Researcher: This site on AmpD, a gammaproteobacterial 1,6-anhydro-N-acetylmuramyl-L-alanine amidase, consists largely of loops that mix charges, greasy side chains and exposed backbone. How can a 64-residue minibinder satisfy all three?

The target is: MLVINDHKIDGIDYIPSPNCEERPKNFFPEIIVIHAISLPKGKYITKNIVDLFTNNLDIKLHSSFESLDGVRVSAHILIPRDGSILQFVPFNKKAWHAGISSFGKKTNCNDFSIGIELEGSDHDDFDERQYNSLNKILVTLMEYYGIKKKDIVGHSDIAPDRKTDPGPRFDWNRIK

The starting binder is: MITKEEFRRLLREEIRRNGGKIILDDALRDLFERLGLPFPPDVDNDPGDDVIVDEIYERFIRRR

Backbone model:
Amino acid sequence: MLVINDHKIDGIDYIPSPNCEERPKNFFPEIIVIHAISLPKGKYITKNIVDLFTNNLDIKLHSSFESLDGVRVSAHILIPRDGSILQFVPFNKKAWHAGISSFGKKTNCNDFSIGIELEGSDHDDFDERQYNSLNKILVTLMEYYGIKKKDIVGHSDIAPDRKTDPGPRFDWNRIK
Amino acid sequence: MITKEEFRRLLREEIRRNGGKIILDDALRDLFERLGLPFPPDVDNDPGDDVIVDEIYERFIRRR
């Protein structure tokens, strides 16, 4: 089990993102949203994602980055292909990951969710090391914040007509 | 009527209207609404997926 101190996981790389803000008063993490990301699409260059989440992405590095000019997004956690764990936002603050979203009757899922990105694509299975790290994180967050397994969802579940991630290669049976 | 370059510029304007605090899919949806066009279903627009933005332009915008 990992240790949470001051809403950050102890012992992992913490790379603060400016793309965060205070949650509304009396809001706390209630759900966990699983995402998939690769930048450029289908390429596993973790630095590009780190640069996106910290507003340091050079949009001239790849033609596909031009549409990201001015975009300010983040997740709480990124799990690259090698199963390392990077944190960008303390869990008590909202990251900007969900977009227009709902969970039951609640909208604006950034307000009450934790966003976890797995480096991946629709054409590759996720790595065993990614599942191992994800499970450690999920067990820790479920215990610390009182989040139930039913409250671990995909981006596609909270934005069903707009988002498809974590996609068909994410094996929901691999999380407990 | 709308070129690829104009489409990309208009998309940046949608992003700017939100102070950048918007995921790309939502900015695309706002742009289609502003253009009076239905937003295409089942389009996955992960960050950095500029190929999909160009495909959206070619499929849904270019020939209008």

Modeller: All structures and binding outcomes here are predictions, with no measured affinities behind them. Mutations are always in the binder, and the partners they touch belong to the target.

Researcher: In the first round, L24P replaces a helix 2 leucine resting against target Ser67. Is the variant a poorer binder?

Modeller: Yes, it is predicted to be far poorer, with no reliable pose. Proline may distort the local backbone while removing a useful contact.

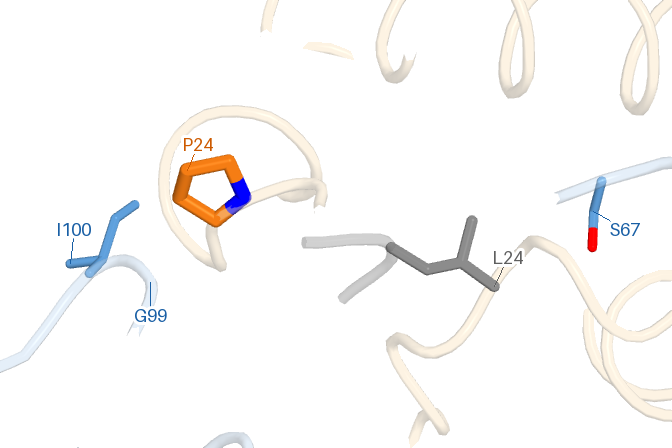
L24P overlaid on the earlier pose near Ser67, Gly99 and Ile100, with the old side chain gray, the new one orange and target residues blue. The close-ups each come from a single predicted structure, whose polar contacts are dashed; the discussion ignores those that don't recur across predictions.

Researcher: Could R29Y+I52D boost binding? Arg29 lies against target Arg162, and loop residue Ile52 has no steady partner.

Modeller: Yes, the predicted boost is large, making this the best design so far. Tyr29 keeps the Arg162 contact without the charge repulsion. Asp52 grazes Ser64, while binder Asp50 gains Leu39, Pro40 and a hydrogen bond to the Lys41 backbone. Either mutation could be responsible.

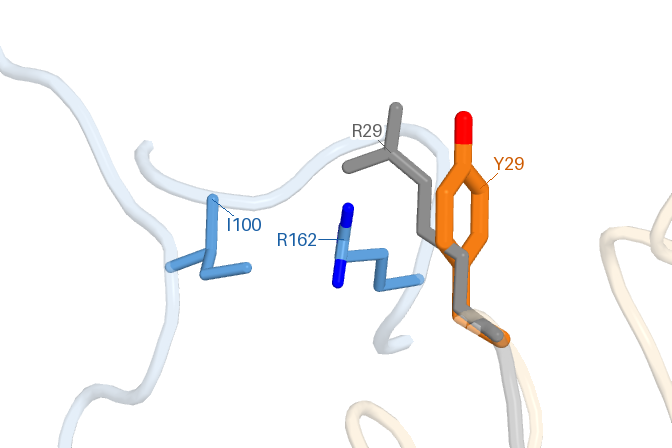
R29Y beside target Ile100 and Arg162.

Researcher: Val53, in helix 3, touches target Ser67. Can V53L out-bind the best design so far?

Modeller: It can, by prediction, and is carried forward. Leucine contacts Glu66 as well as Ser67, so its extra reach probably covers more surface.

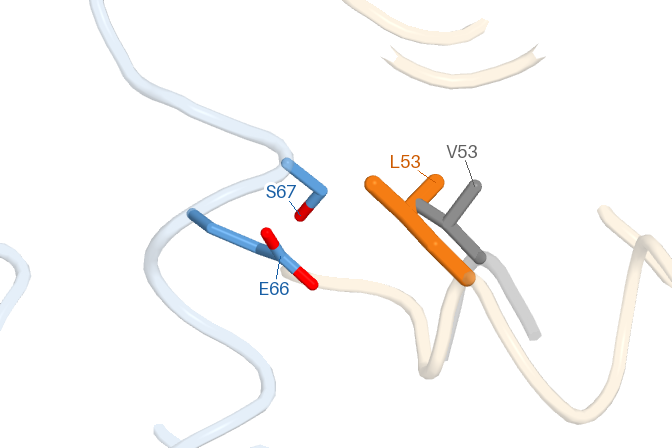
V53L beside target Glu66 and Ser67.

Researcher: Would R8M+I23L+L24F+D25Q tighten or loosen the grip? Arg8 and Asp25 form salt bridges with target Glu66 and Lys163. Ile23 touches Val73, Gly99 and Lys163, and Leu24 now touches Ser67 and Leu68.

Modeller: Loosen it greatly, in the prediction. Both salt bridges go, Leu23 keeps only Gly99, and Phe24 only Ser67. Lost charge pairing and poorer fit could both contribute.

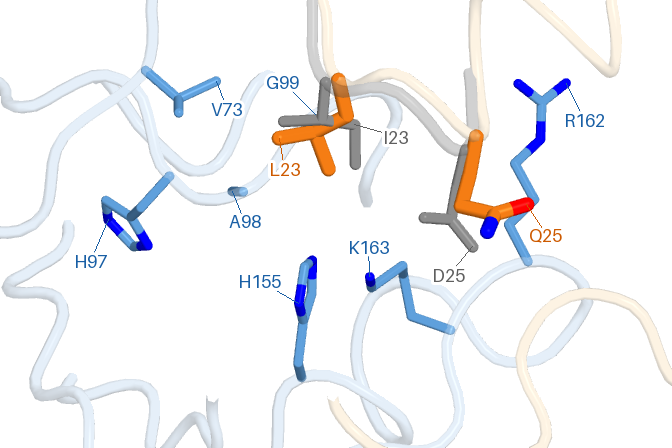
I23L and D25Q near target Val73, Gly99 and Lys163.

Researcher: Does K21A+L24F+D44E+D50S lose or gain affinity? Lys21 pairs with target Glu21 and touches Trp96, Leu24 meets Ser67 and Leu68, and Asp44 pairs with Lys163. Asp50 nestles among Leu39, Pro40, Phe65 and Leu68, hydrogen-bonding to Ser64 and the Lys41 backbone.

Modeller: It loses much predicted affinity. Glu44 keeps its salt bridge, but Ala21 gives up Glu21, Phe24 misses Leu68, and Ser50 loses Leu39, Pro40 and Lys41. Serine may be too short there, though the blame cannot be separated.

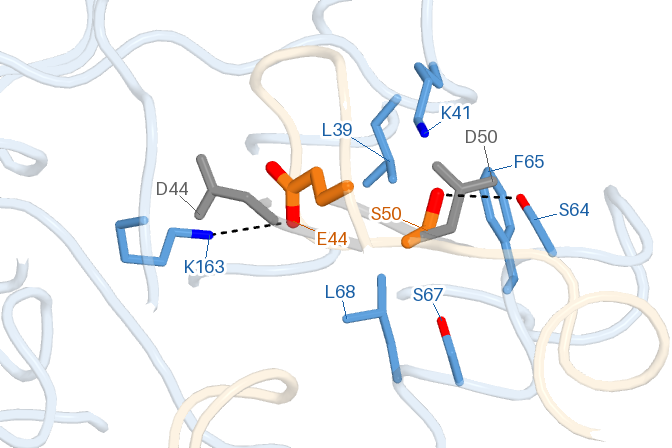
D50S and D44E near target Leu39, Lys41, Ser64 and Lys163.

Researcher: What does K21R+P47S+D49A+V51A do to affinity? Lys21 meets target Glu21 and Trp96. In the long loop, Pro47 grazes Ile37, Asp49 rests against it, and the Val51 backbone bonds to Ser67.

Modeller: It raises predicted affinity, giving the new best design so far. Arg21 keeps only Trp96, and Ala51 retains the Ser67 bond. Ser47 touches Ala36, and both it and Ala49 form backbone hydrogen bonds with Ser38. Removing proline frees a backbone NH, which may help the loop settle, but no mutation is isolated.

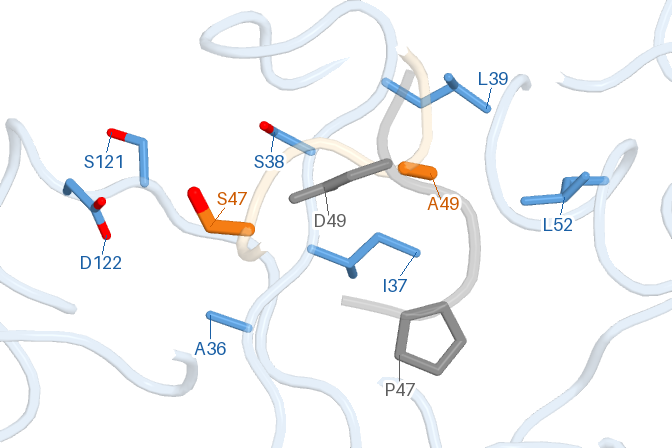
P47S and D49A near target Ala36, Ile37 and Ser38, with the old binder overlaid on the new pose.

Researcher: Loop residue Asn45 only brushes target Lys41. Is N45K a poorer binder?

Modeller: No, it is predicted to be equivalent, and is not kept. Lys45 merely skims Asp122 and Thr164, suggesting a peripheral position.

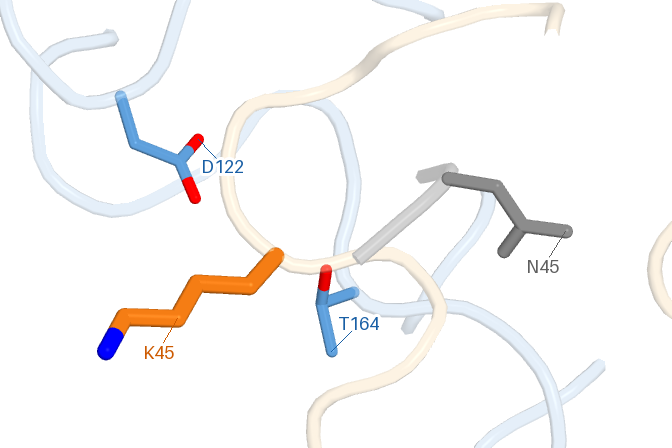
N45K near target Asp122 and Thr164, with the old binder overlaid on the new pose.

Researcher: Could D44W+S47L+D50L+L53R boost binding? Asp44 now lacks a steady partner, Ser47 bonds to target Ser38, Asp50 to Lys41 and Ser64, and Leu53 touches Glu66 and Ser67.

Modeller: No, predicted binding falls sharply. Arg53 pairs with Glu66, but binder Arg8 loses that pairing. Leu47 shifts to Asp122, Leu50 cannot make aspartate's side-chain hydrogen bonds, and the Ser38 bonds vanish. Greasy bulk seems a poor substitute for those polar links.

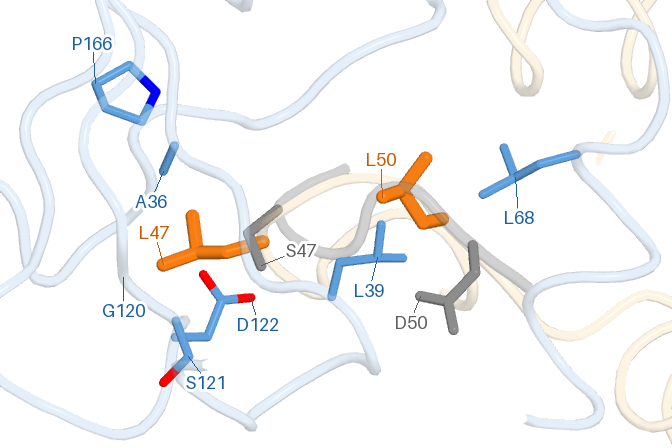
D50L and S47L near target Ala36, Leu39, Leu68 and Asp122.

Researcher: Loop residue Ile23 sits against target Val73, Gly99 and Lys163. Can I23S out-bind the best design so far?

Modeller: No, it is predicted to fall short. Ser23 only brushes Val71 and Val73, probably leaving a hydrophobic patch underfilled.

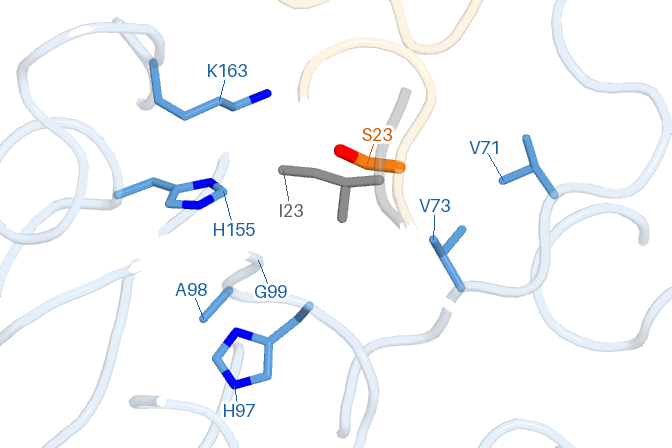
I23S near target Val71, Val73, Gly99 and Lys163.

Researcher: Would I15V+Y29R+S47P+A49D tighten or loosen the grip? Ile15 touches target Gly70 and Val71, Tyr29 touches Arg162, and Ser47 and Ala49 bond to Ser38.

Modeller: Loosen it considerably, by prediction. Val15 and Arg29 keep their partners, but the Ser38 bonds disappear and Asp49 approaches the like-charged Glu117. Those loop changes plausibly contribute.

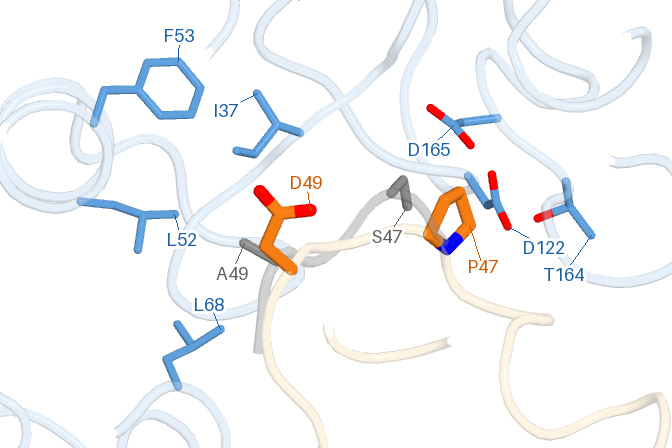
S47P and A49D near target Ile37 and Asp122.

Researcher: Gly20 makes a backbone hydrogen bond with target Arg72. Does G20Q lose or gain affinity?

Modeller: It loses predicted affinity. Gln20 keeps that bond and adds one to Gly70, though binder Asp26 eases away from Arg162. The contacts don't clearly explain this; the turn may need glycine's flexibility.

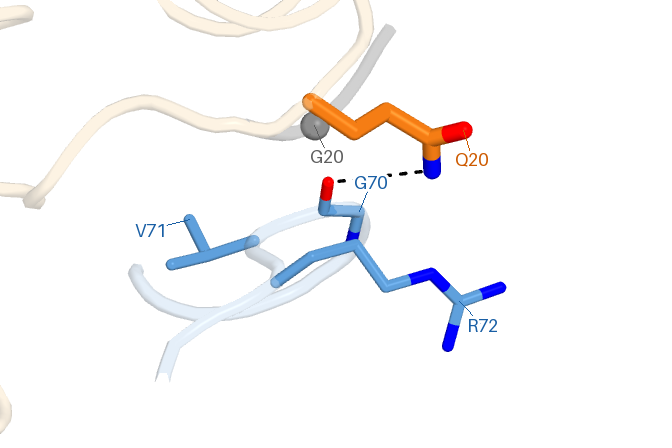
G20Q beside target Gly70, Val71 and Arg72.

Researcher: What does I15V+D44E+A49K+L53M do? Ile15 meets target Gly70 and Val71, Asp44 has no steady partner, Ala49 meets Ile37 and Ser38, and Leu53 meets Glu66 and Ser67.

Modeller: It lowers predicted affinity substantially. Val15 and Glu44 change little, but Lys49 abandons Ile37 and Ser38, and Met53 loses Glu66. Neighbouring binder residues lose contacts too, so lysine may be displacing the loop.

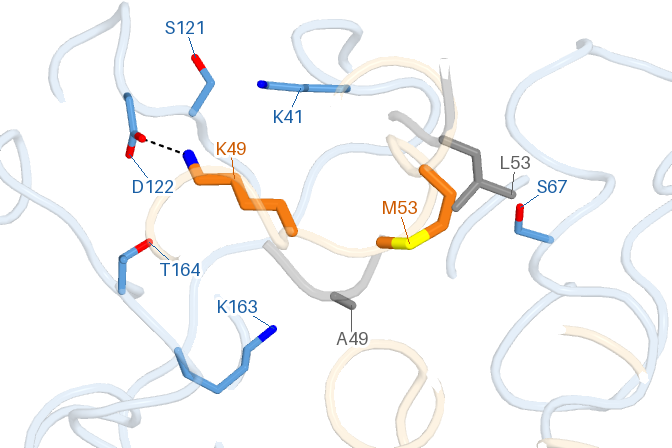
A49K and L53M near target Ser67 and Lys163, with the old binder overlaid on the new pose.

Researcher: Arg12, in helix 1, has no steady partner, and loop residue Ile22 skims target Val71, Arg72 and Val73. Is R12K+I22V a poorer binder?

Modeller: No, it is modelled as equivalent and set aside. Val22 skims the same residues. Lys12 pairs with Asp69, perhaps too exposed to solvent to matter.

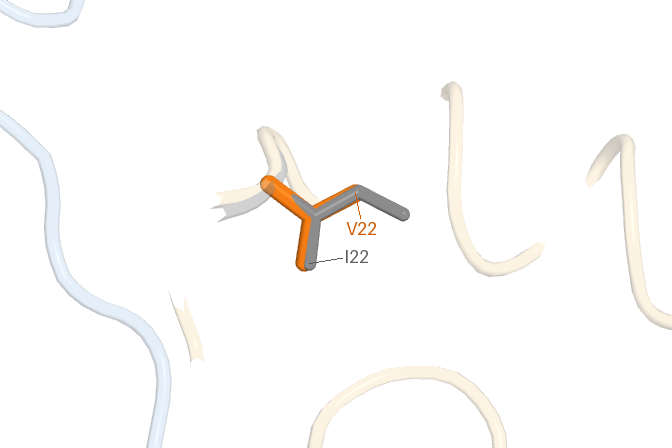
I22V, with no target residue close enough to draw.

Researcher: Could I22V+A51V boost binding? Ile22 makes those glancing contacts, and the Ala51 backbone bonds to target Ser67.

Modeller: No, predicted binding stays level, so neither is kept. The contacts persist, as suits a bond that needs no particular side chain.

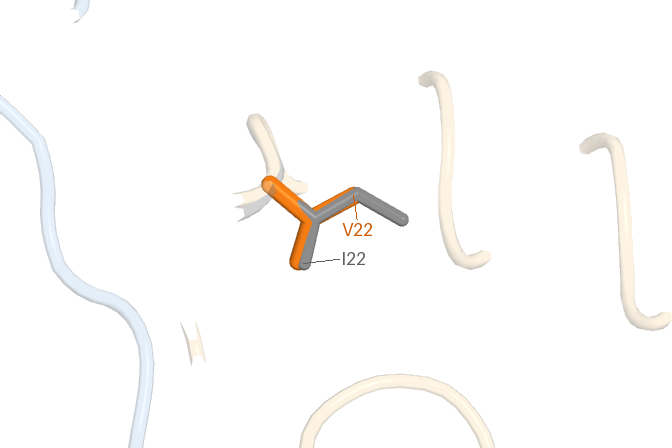
I22V, with no target residue within drawing range.

Researcher: Can S47N+D50P out-bind the best design so far? Ser47 bonds to target Ser38, and Asp50 to Lys41 and Ser64.

Modeller: No, it falls short in the prediction. Asn47 turns to His35 and Glu117, and binder Ala49 also leaves Ser38. Pro50 keeps the packing but loses the hydrogen bonds, suggesting that shape alone is insufficient.

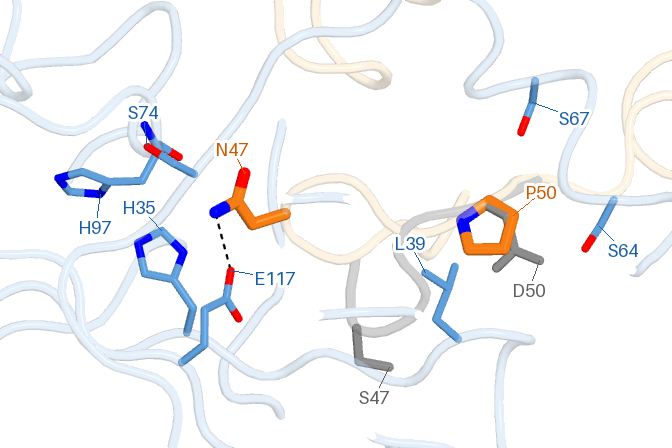
D50P and S47N near target His35, Leu39, Ser64 and Glu117.

Researcher: Would R12K+D25A tighten or loosen the grip? Arg12 is unpartnered, and Asp25 pairs with target Lys163.

Modeller: Neither, by prediction, and it is not kept. Ala25 loses the salt bridge while Lys12 pairs with Asp69. Either the Lys163 bridge is dispensable or the new one compensates.

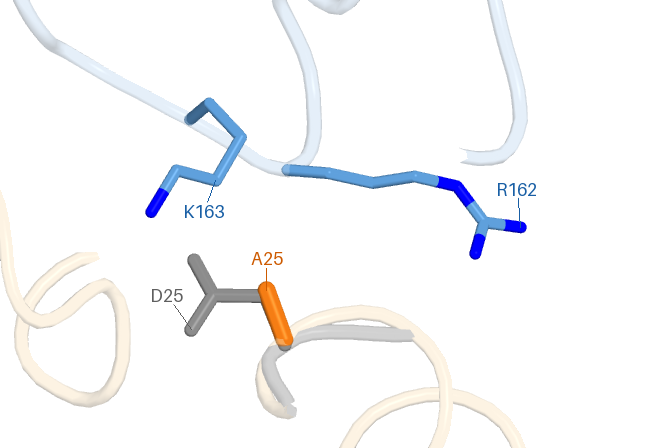
D25A beside target Arg162 and Lys163.

Researcher: Does N18F+L24P lose or gain affinity? Asn18 has no steady contact, and Leu24 touches target Ser67 and Leu68.

Modeller: It suffers a large predicted loss, with no trustworthy pose. L24P did this alone, so proline is the likely cause.

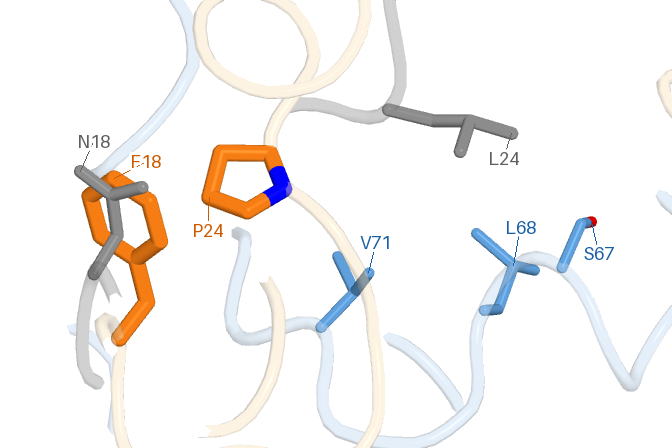
L24P and N18F overlaid on the earlier pose near target Ser67, Leu68 and Val71.

Researcher: What does N45K+A51V do? Asn45 grazes target Lys41, and the Ala51 backbone bonds to Ser67.

Modeller: Nothing meaningful; predicted affinity holds steady, and neither is adopted. Lys45 makes only glancing contacts and Val51 keeps the bond, so both positions appear tolerant.

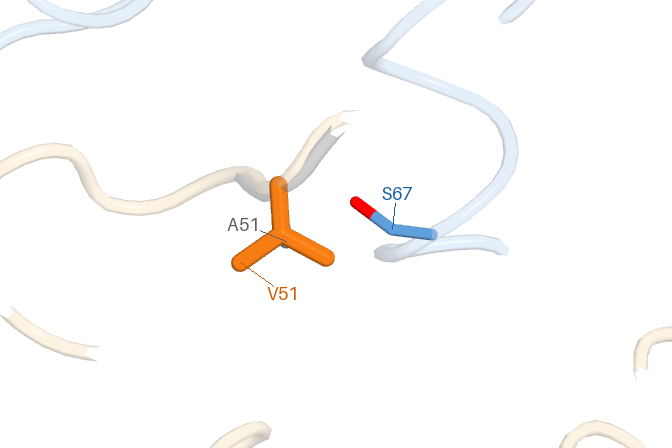
A51V beside target Ser67.

Researcher: Is D50E+D52L a poorer binder? Asp50 bonds to target Lys41 and Ser64, and Asp52 brushes Ser64.

Modeller: Yes, far poorer by prediction, with no dependable pose. Glutamate may be too long for that niche, or leucine may undo a benefit of Asp52.

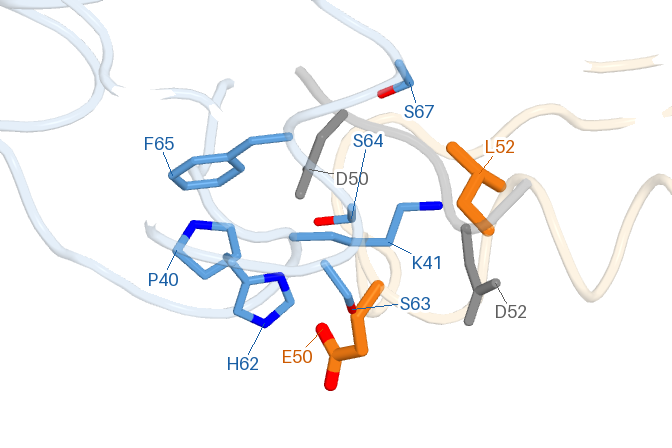
D50E and D52L overlaid on the earlier pose near target Pro40, Lys41 and Ser64.

Researcher: Which design comes out best overall?

Modeller: The one carrying K21R+R29Y+P47S+D49A+V51A+I52D+V53L, with a confidently modelled interface and far better predicted binding than the start.

Its sequence is: MITKEEFRRLLREEIRRNGGRIILDDALYDLFERLGLPFPPDVDNDSGADADLDEIYERFIRRR

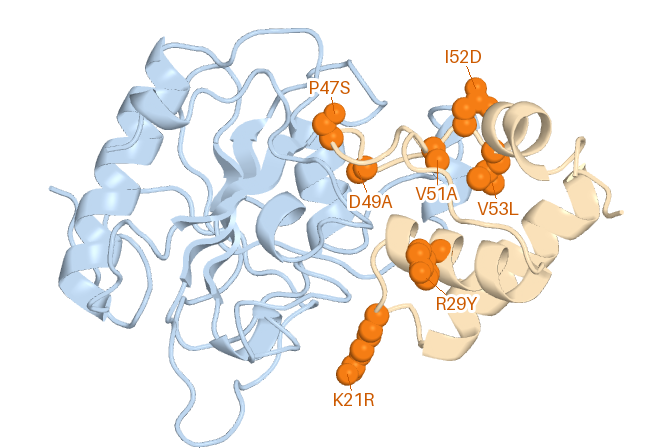
The final complex, with the target pale blue, the binder pale orange and side chains that differ from the start as orange spheres.

Researcher: What does this target want from a binder?

Modeller: The predictions favor small loop residues, Ser47 and Ala49, whose backbones bond to target Ser38, and the short, polar Asp50 bonding to Lys41 and Ser64. That evidence comes from combined mutations, as does the case for Tyr29 and Asp52. They also favor aliphatic side chains: Ile23 against Val73 and Gly99, Leu24 against Ser67 and Leu68, and Leu53 against Glu66 and Ser67. Gly20 is best left beside Arg72. Binder Arg8 and Asp26 pair with Glu66 and Arg162, though neither is tested alone.

Positions 12, 22, 45 and 51 tolerate the changes tried. The predictions discourage proline at 24, a small polar residue at 23, bulk at 47 or 49, and replacing Asp50.